Shaping a minibinder for ApaG

A glycine, the one residue with no side chain, sits among the strands that form the binding site on our target, Protein ApaG from Colwellia. The site also includes hydrophobic, polar and charged side chains, some of them in loops.

Target sequence: MKENSTLSTVESNAIGYDISVSVKTEYIAAQLIENEKNYVFSYTISITNNSNKSVKLLSRYWLITDGDNNTSTVAGEGVIGKQPIIAPENTYTYTSGCILKTPVGTMQGHYQMLSDDRDLQQVEIPVFGLAQPNILN

Starting binder, 87 residues long: MQYFLLKVEDISEETKREVRELIEEFIRSRKAEYGEYSKLEVTLYEDGSVVLYGEDVELTIAFVLLLKFLKKNGYDPKLRKISKDEV

The two are predicted to dock like this:
Amino acid sequence: MKENSTLSTVESNAIGYDISVSVKTEYIAAQLIENEKNYVFSYTISITNNSNKSVKLLSRYWLITDGDNNTSTVAGEGVIGKQPIIAPENTYTYTSGCILKTPVGTMQGHYQMLSDDRDLQQVEIPVFGLAQPNILN
Amino acid sequence: MQYFLLKVEDISEETKREVRELIEEFIRSRKAEYGEYSKLEVTLYEDGSVVLYGEDVELTIAFVLLLKFLKKNGYDPKLRKISKDEV
Repeated sequence: MKENSTLSTVESNAIGYDISVSVKTEYIAAQLIENEKNYVFSYTISITNNSNKSVKLLSRYWLITDGDNNTSTVAGEGVIGKQPIIAPENTYTYTSGCILKTPVGTMQGHYQMLSDDRDLQQVEIPVFGLAQPNILN
Repeated sequence: MQYFLLKVEDISEETKREVRELIEEFIRSRKAEYGEYSKLEVTLYEDGSVVLYGEDVELTIAFVLLLKFLKKNGYDPKLRKISKDEV
């Protein structure tokens, strides 16, 4: 059976540059880790460069909030081990994951991008949800 | 740094080969970008078990990719935290 997926399309623009970000999430499975139930999600990010300049994805920041309103953050260079350069009109897509202590939660954050003319910009990613399907799924 | 065991029952030789390729590609990508700063180690054993060793973020990414792949191929792998003595 196909996994349950939610597609969210968000656009984030800085003055002078157009970067579109879309997010698709997927509940993968529950796992017992140290006798506690953990909920495993994937998220697939597609980043489209609608500007006329190449941009390099330098870093990401995520704020993760679970169903009990506990928060955590993830920050670091690149994504999935890469600092991709996204040419004009190109899309970079990657999949990563998040493990929550609750069956629902949210993520939000931003990327730092460097254009080929050395302009640094922050691309915001509006909040998106992570959810285990209801018990009928 | 932590150790985790991802265990899958009755994995086919074809799927095991595909898991090996997925692991090798992911590790190569991490090493190319981060060099020695990437401390992730992923070992596939002959019985199809996978031991993951690293820090939380790298472990999470590797685990999610493996779990997603195995679930897509009809397997129900189980993750368990283990100690160095169990490796």

Every structure here is a computer model, and every effect on binding is predicted from those models, not measured. Each candidate adds mutations to the running best, which at first is the starting binder. Target residues are always identified as such; all others belong to the binder.

Should Phe63Trp with Lys81His be avoided? Prediction: yes, binding drops. Phe63 in helix 2 rests against the target's Gln31, Val40 and Ile99, while Lys81 in strand 4 forms a salt bridge with target Glu34. The candidate has no reliable pose, so either the added bulk or the loss of charge could be responsible.

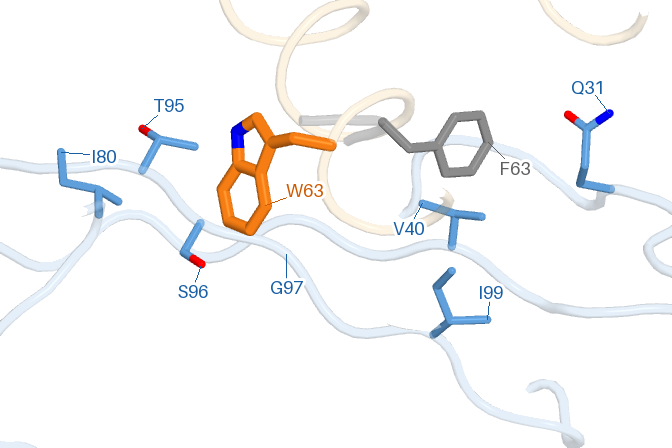
Phe63Trp near target Gln31, Val40 and Ile99, with the old side chain gray, the new one orange and target residues blue. These views use one predicted model apiece and draw its polar contacts as dashes; some don't hold up in repeat predictions, and the text doesn't count them.

Does Lys68Val outperform the running best? Prediction: no, it underperforms. Lys68 in helix 2 pairs with target Glu26, hydrogen-bonds to target Ser42 and lies against target Ile28. Short, nonpolar valine can make neither polar interaction, which probably explains why no dependable complex emerges.

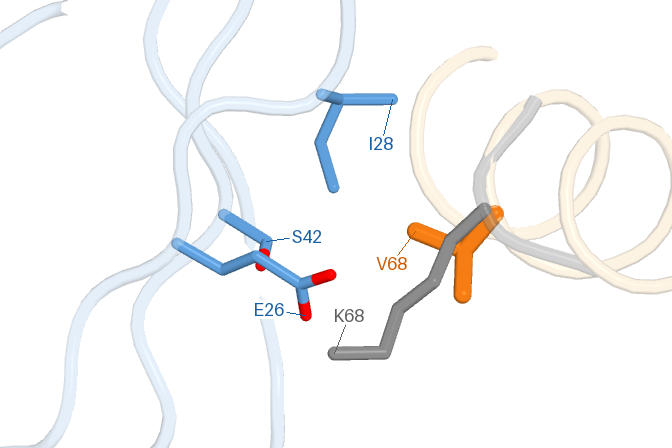
Lys68Val beside target Glu26, Ile28 and Ser42.

Does Arg30Val help, hurt or make no difference? Prediction: it helps. Arg30 in helix 1 only grazes the target's Ile80 and Gly81, and valine makes no lasting contact. Elsewhere, Val64 gains target Val40 and Lys71 gains target Ile28, while Glu33 and Tyr34 leave target Gly81. The benefit may be indirect, through a shift in seating. Arg30Val is carried forward.

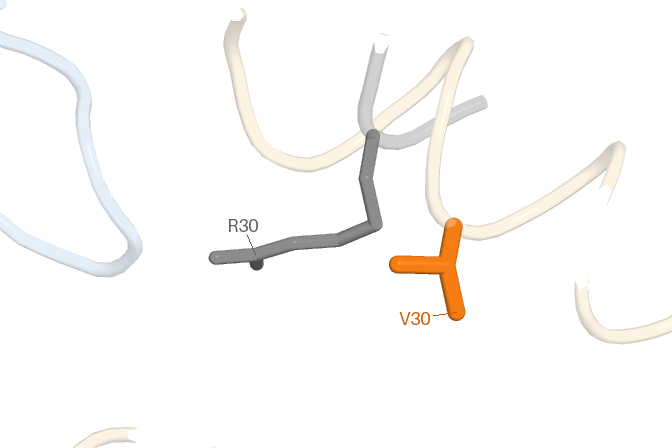
Arg30Val, with the old binder laid onto the new pose and no target residue close enough to draw.

Which binds more strongly, Val64Ala or the running best? Prediction: the running best. Val64 in helix 2 touches the target's Val40, Ser42 and Gly97, whereas alanine reaches only the glycine. Despite new contacts elsewhere, alanine seems too small to fill the space over that residue.

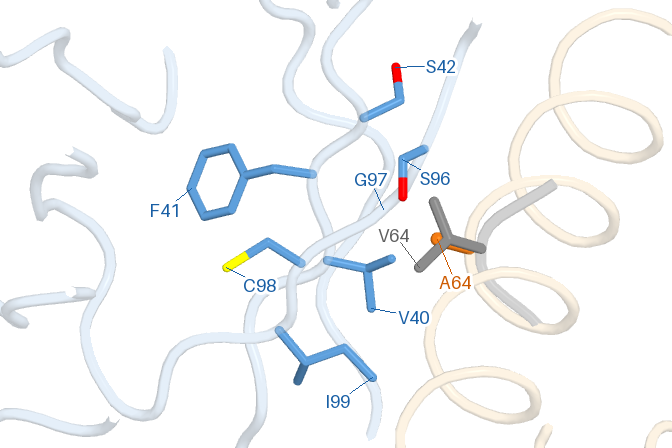
Val64Ala near target Val40, Ser42 and Gly97.

What follows for binding from Glu33Asp with Lys81Arg? Prediction: decline. In helix 1, Asp33 hydrogen-bonds to the backbone of target Lys82, a residue Glu33 only brushes, and Arg81 keeps the salt bridge to target Glu34. However, Lys68 loses its hydrogen bond to target Ser42, and the recently gained Val64 and Lys71 contacts disappear. These losses may outweigh the gains.

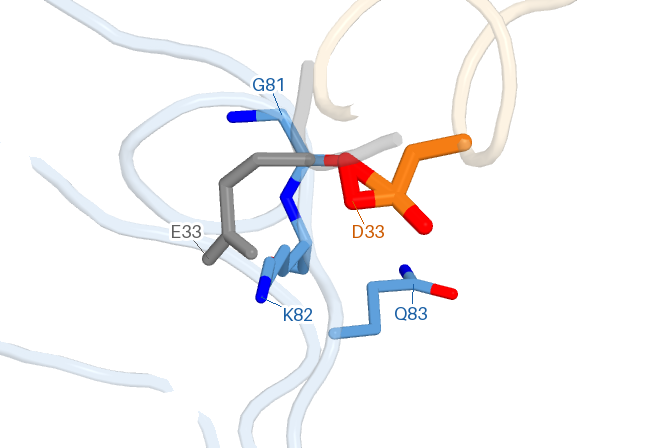
Glu33Asp near target Gly81, Lys82 and Gln83, with the old binder laid onto the new pose.

Should Tyr34Asn with Tyr37Asn be avoided? Prediction: yes, binding weakens. Tyr34 in helix 1 leans on target Ile80, and Tyr37, in a loop, skims target Gly81. Asn34 hardly reaches the target and Asn37 has no stable contact, suggesting that small polar side chains cover this target loop poorly.

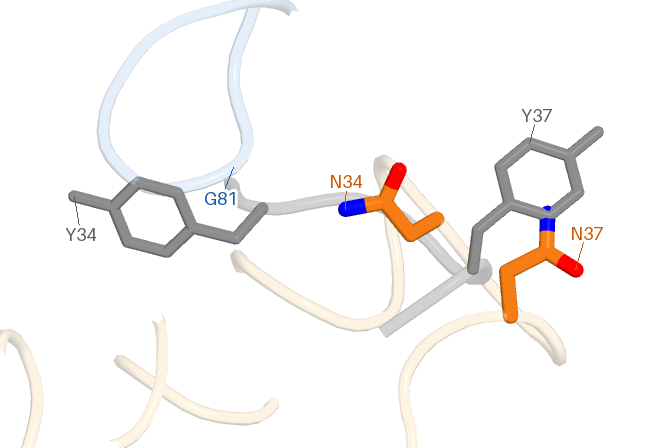
Tyr34Asn and Tyr37Asn near target Gly81, with the old binder superimposed on the new pose.

Does Glu33Arg with Leu65Phe outperform the running best? Prediction: no, it underperforms. Arg33 adds a hydrogen bond to target Gln83, and Phe65 in helix 2 meets target Thr95 as leucine does. Val64 and Lys71 lose their contacts with target Val40 and Ile28, a possible cause that cannot be assigned to either mutation.

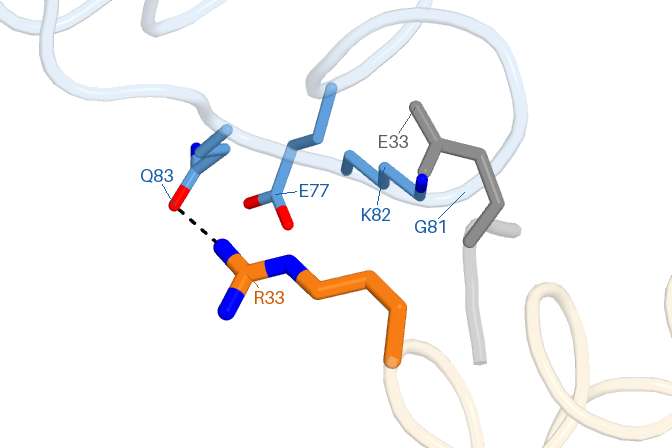
Glu33Arg near target Gly81, Lys82 and Gln83, with the old binder superimposed on the new pose.

Is Lys68Tyr helpful, harmful or neutral? Prediction: very harmful. The binder can no longer be placed with confidence. Tyrosine has no positive charge to offer target Glu26, and its rigid ring may fit poorly where flexible lysine reaches target Ser42.

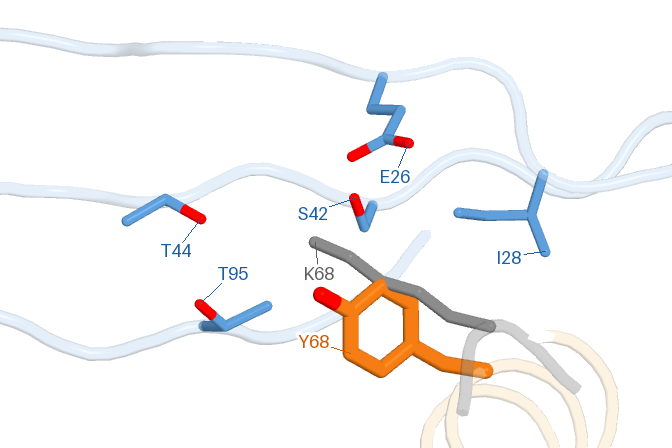
Lys68Tyr beside target Glu26, Ile28 and Ser42.

Which binds more strongly, Lys71Val or the running best? Prediction: the candidate appears stronger. Lys71 in helix 2 touches the target's Ile28 and Ala29, and valine keeps only the isoleucine contact. A compact hydrophobic group plausibly suits that nonpolar neighbor better than a long, charged one. Lys71Val joins the running best.

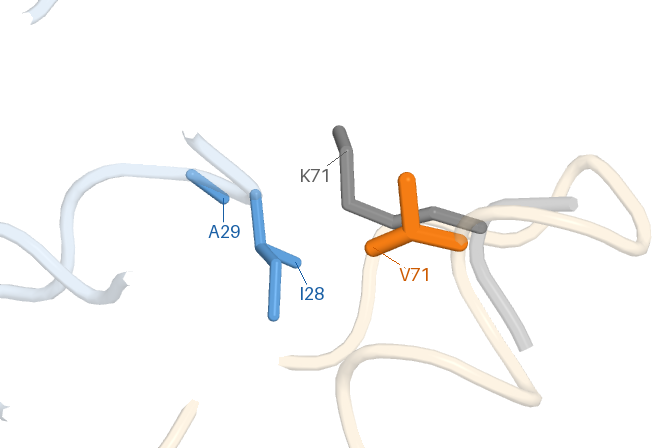
Lys71Val beside target Ile28 and Ala29.

What word describes the effect of Glu33Asn with Val64Leu on binding? Prediction: decline, and a steep one. In the running best, Glu33 touches target Gly81 and Val64 sits against target Ser42 and Gly97. The candidate yields no trustworthy pose. Leucine may crowd the strands, although this pair does not separate the two mutations.

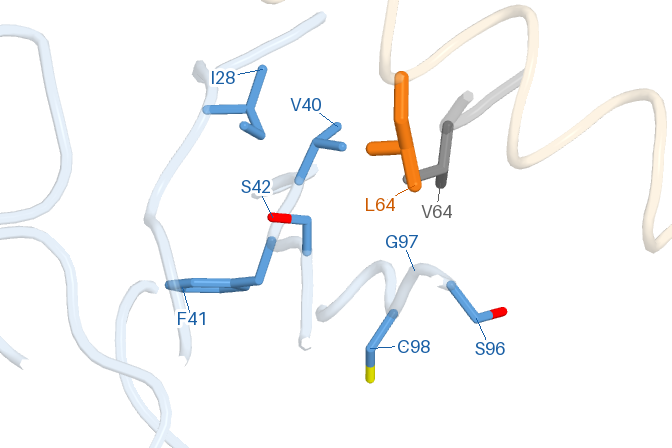
Val64Leu near target Val40, Ser42 and Gly97.

Should Val57Asp with Phe63Ile be avoided? Prediction: no, binding improves greatly. In helix 2, Val57 scarcely meets target Arg60, but aspartate forms a salt bridge with it. Ile63 gives up the phenylalanine's packing and merely brushes target Ile99, while Tyr34 gains target Ile80. The charge pairing, the reduced bulk or both could account for the gain, and both mutations are kept.

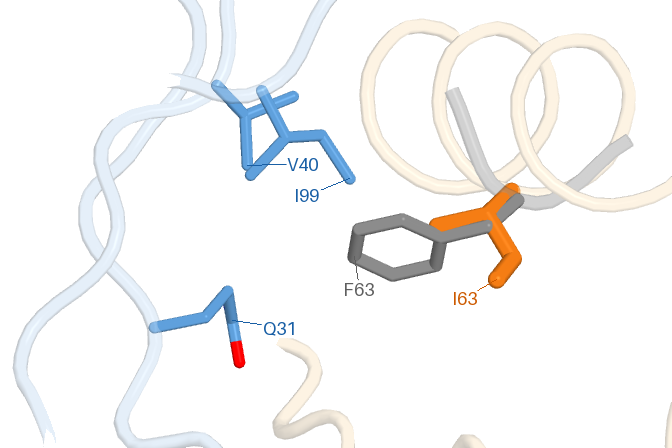
Phe63Ile near target Gln31, Val40 and Ile99.

Does Val64Leu alone outperform the running best? Prediction: no, it falls far behind. Val64 now nestles among the target's Val40, Ser42, Gly97 and Ile99. One extra carbon leaves the binder without a reliable pose, which suggests there is very little spare room.

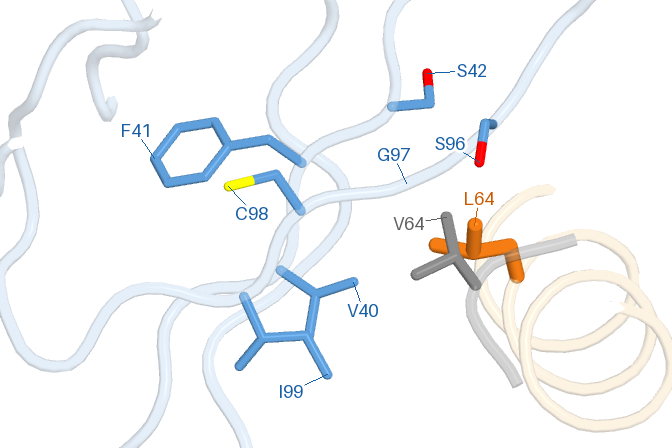
Val64Leu among target Val40, Ser42, Gly97 and Ile99.

Does Tyr34Met with Lys68Phe help, hurt or change nothing? Prediction: it hurts badly. Met34 loses the tyrosine's contact with target Ile80 and its hydrogen bond to the backbone of target Thr95. Phe68 still touches target Glu26 and Ile28, but the salt bridge and the hydrogen bond to target Ser42 are gone. Losses at either position may contribute.

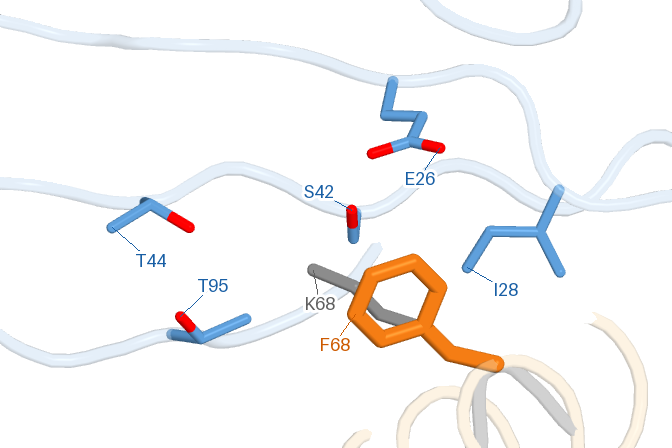
Lys68Phe beside target Glu26, Ile28 and Ser42.

Which binds more strongly, Val64Tyr or the running best? Prediction: the running best, by a wide margin. No convincing complex forms in the model. A large ring in valine's place over target Gly97 would probably hold helix 2 away from the strands.

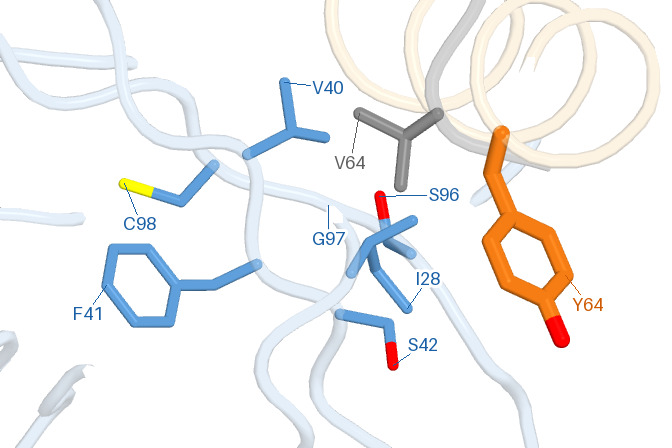
Val64Tyr near target Val40, Ser42 and Gly97.

What change in binding comes from Lys68Arg with Lys78Glu? Prediction: none, or nearly so. Arg68 preserves the salt bridge to target Glu26 and the contact with target Ile28, losing the hydrogen bond to target Ser42 but reaching target Thr95. Position 78, in strand 4, only skims target Gln31 either way. The retained charge at 68 may be what matters, and the running best stays.

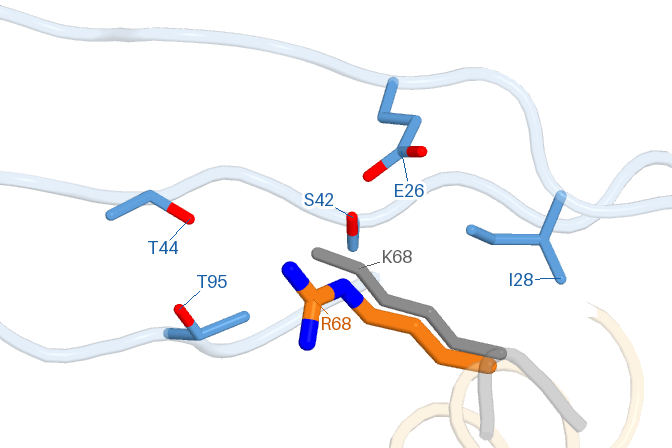
Lys68Arg beside target Glu26, Ile28, Ser42 and Thr95.

Should Val30Trp with Leu67Ile be avoided? Prediction: no, it boosts binding. Trp30 reaches target Ile80, where valine has no lasting contact, and Ile67 in helix 2 keeps target Gln31 but releases target Val40. Tyr34 and Tyr37 also gain contacts on the target's loop. This broader aromatic cover may offset the lost salt bridges from Asp57 to target Arg60 and from Lys81 to target Glu34. Both mutations are carried forward.

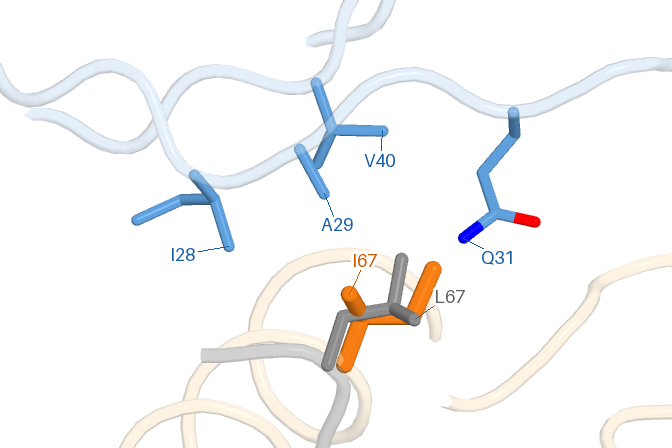
Leu67Ile near target Ile28, Gln31 and Val40.

Does Ile61Ser with Val71Lys outperform the running best? Prediction: no, they perform about alike. Ile61 in helix 2 lies against target Ile80 and Ser96; serine leaves the former but hydrogen-bonds to the latter and to the backbone of target Gly97. Lys71 touches target Ala29 again. Since valine is favored at 71 in the earlier comparison, opposing effects may cancel here. Neither mutation is kept.

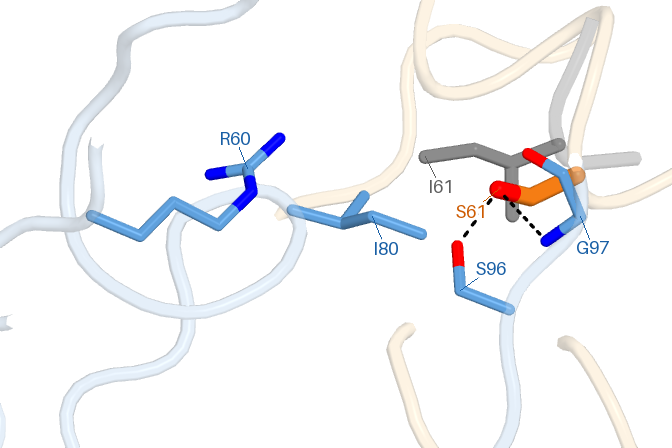
Ile61Ser near target Ile80, Ser96 and Gly97.

Is Glu33Asp with Lys68Arg helpful, harmful or neutral? Prediction: roughly neutral. The shorter Asp33 loses the glutamate's salt bridge to target Lys82, while Arg68 keeps all of lysine's partners and adds target Thr95. Arginine again looks like a workable substitute, but the running best is unchanged.

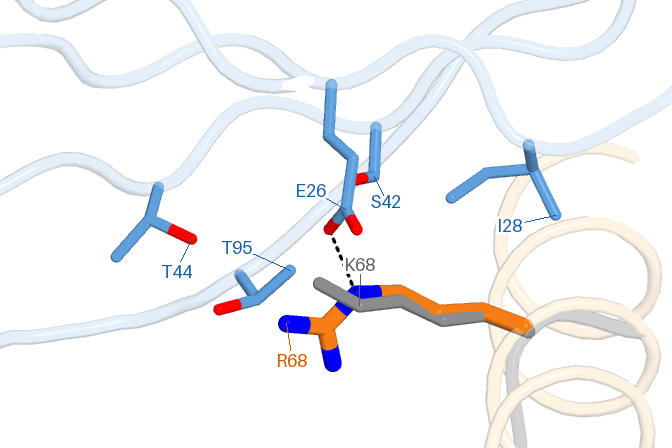
Lys68Arg among target Glu26, Ile28, Ser42 and Thr95.

The best design overall carries Arg30Trp, Val57Asp, Phe63Ile, Leu67Ile and Lys71Val, and it is predicted to bind far better than the start.

Final sequence: MQYFLLKVEDISEETKREVRELIEEFIRSWKAEYGEYSKLEVTLYEDGSVVLYGEDDELTIAIVLLIKFLVKNGYDPKLRKISKDEV

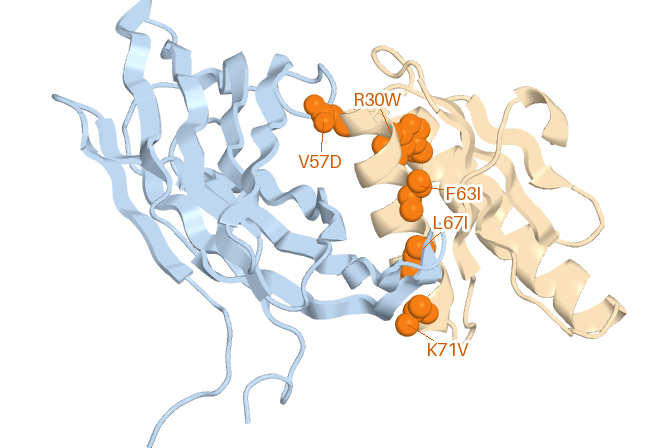
The whole final complex, with the target pale blue, the binder pale orange and side chains that differ from the start as orange spheres.

The predictions favor a binder that lays helix 2 across the target's strands, with positions 64 and 68 at the heart of the interface. At 64 they favor valine over target Gly97: alanine appears too small, and leucine and tyrosine too large. At 68 they favor a long, positive side chain facing target Glu26, either lysine or, judging from paired mutations, arginine. Every candidate with an uncharged residue there fares worse.

Around that core, they favor valine at 71 against target Ile28, and aspartate at 57 together with isoleucine at 63, although the salt bridge to target Arg60 is absent from the final model. Aromatic residues at 30, 34 and 37 cover the target loop from Val79 to Lys82, with support that comes only from combined mutations, while the backbones of Pro77 and Leu79 hydrogen-bond to target Gln31. The changes the predictions most disfavor are resizing Val64, removing the charge at 68 and, less certainly, replacing the tyrosines that face the loop.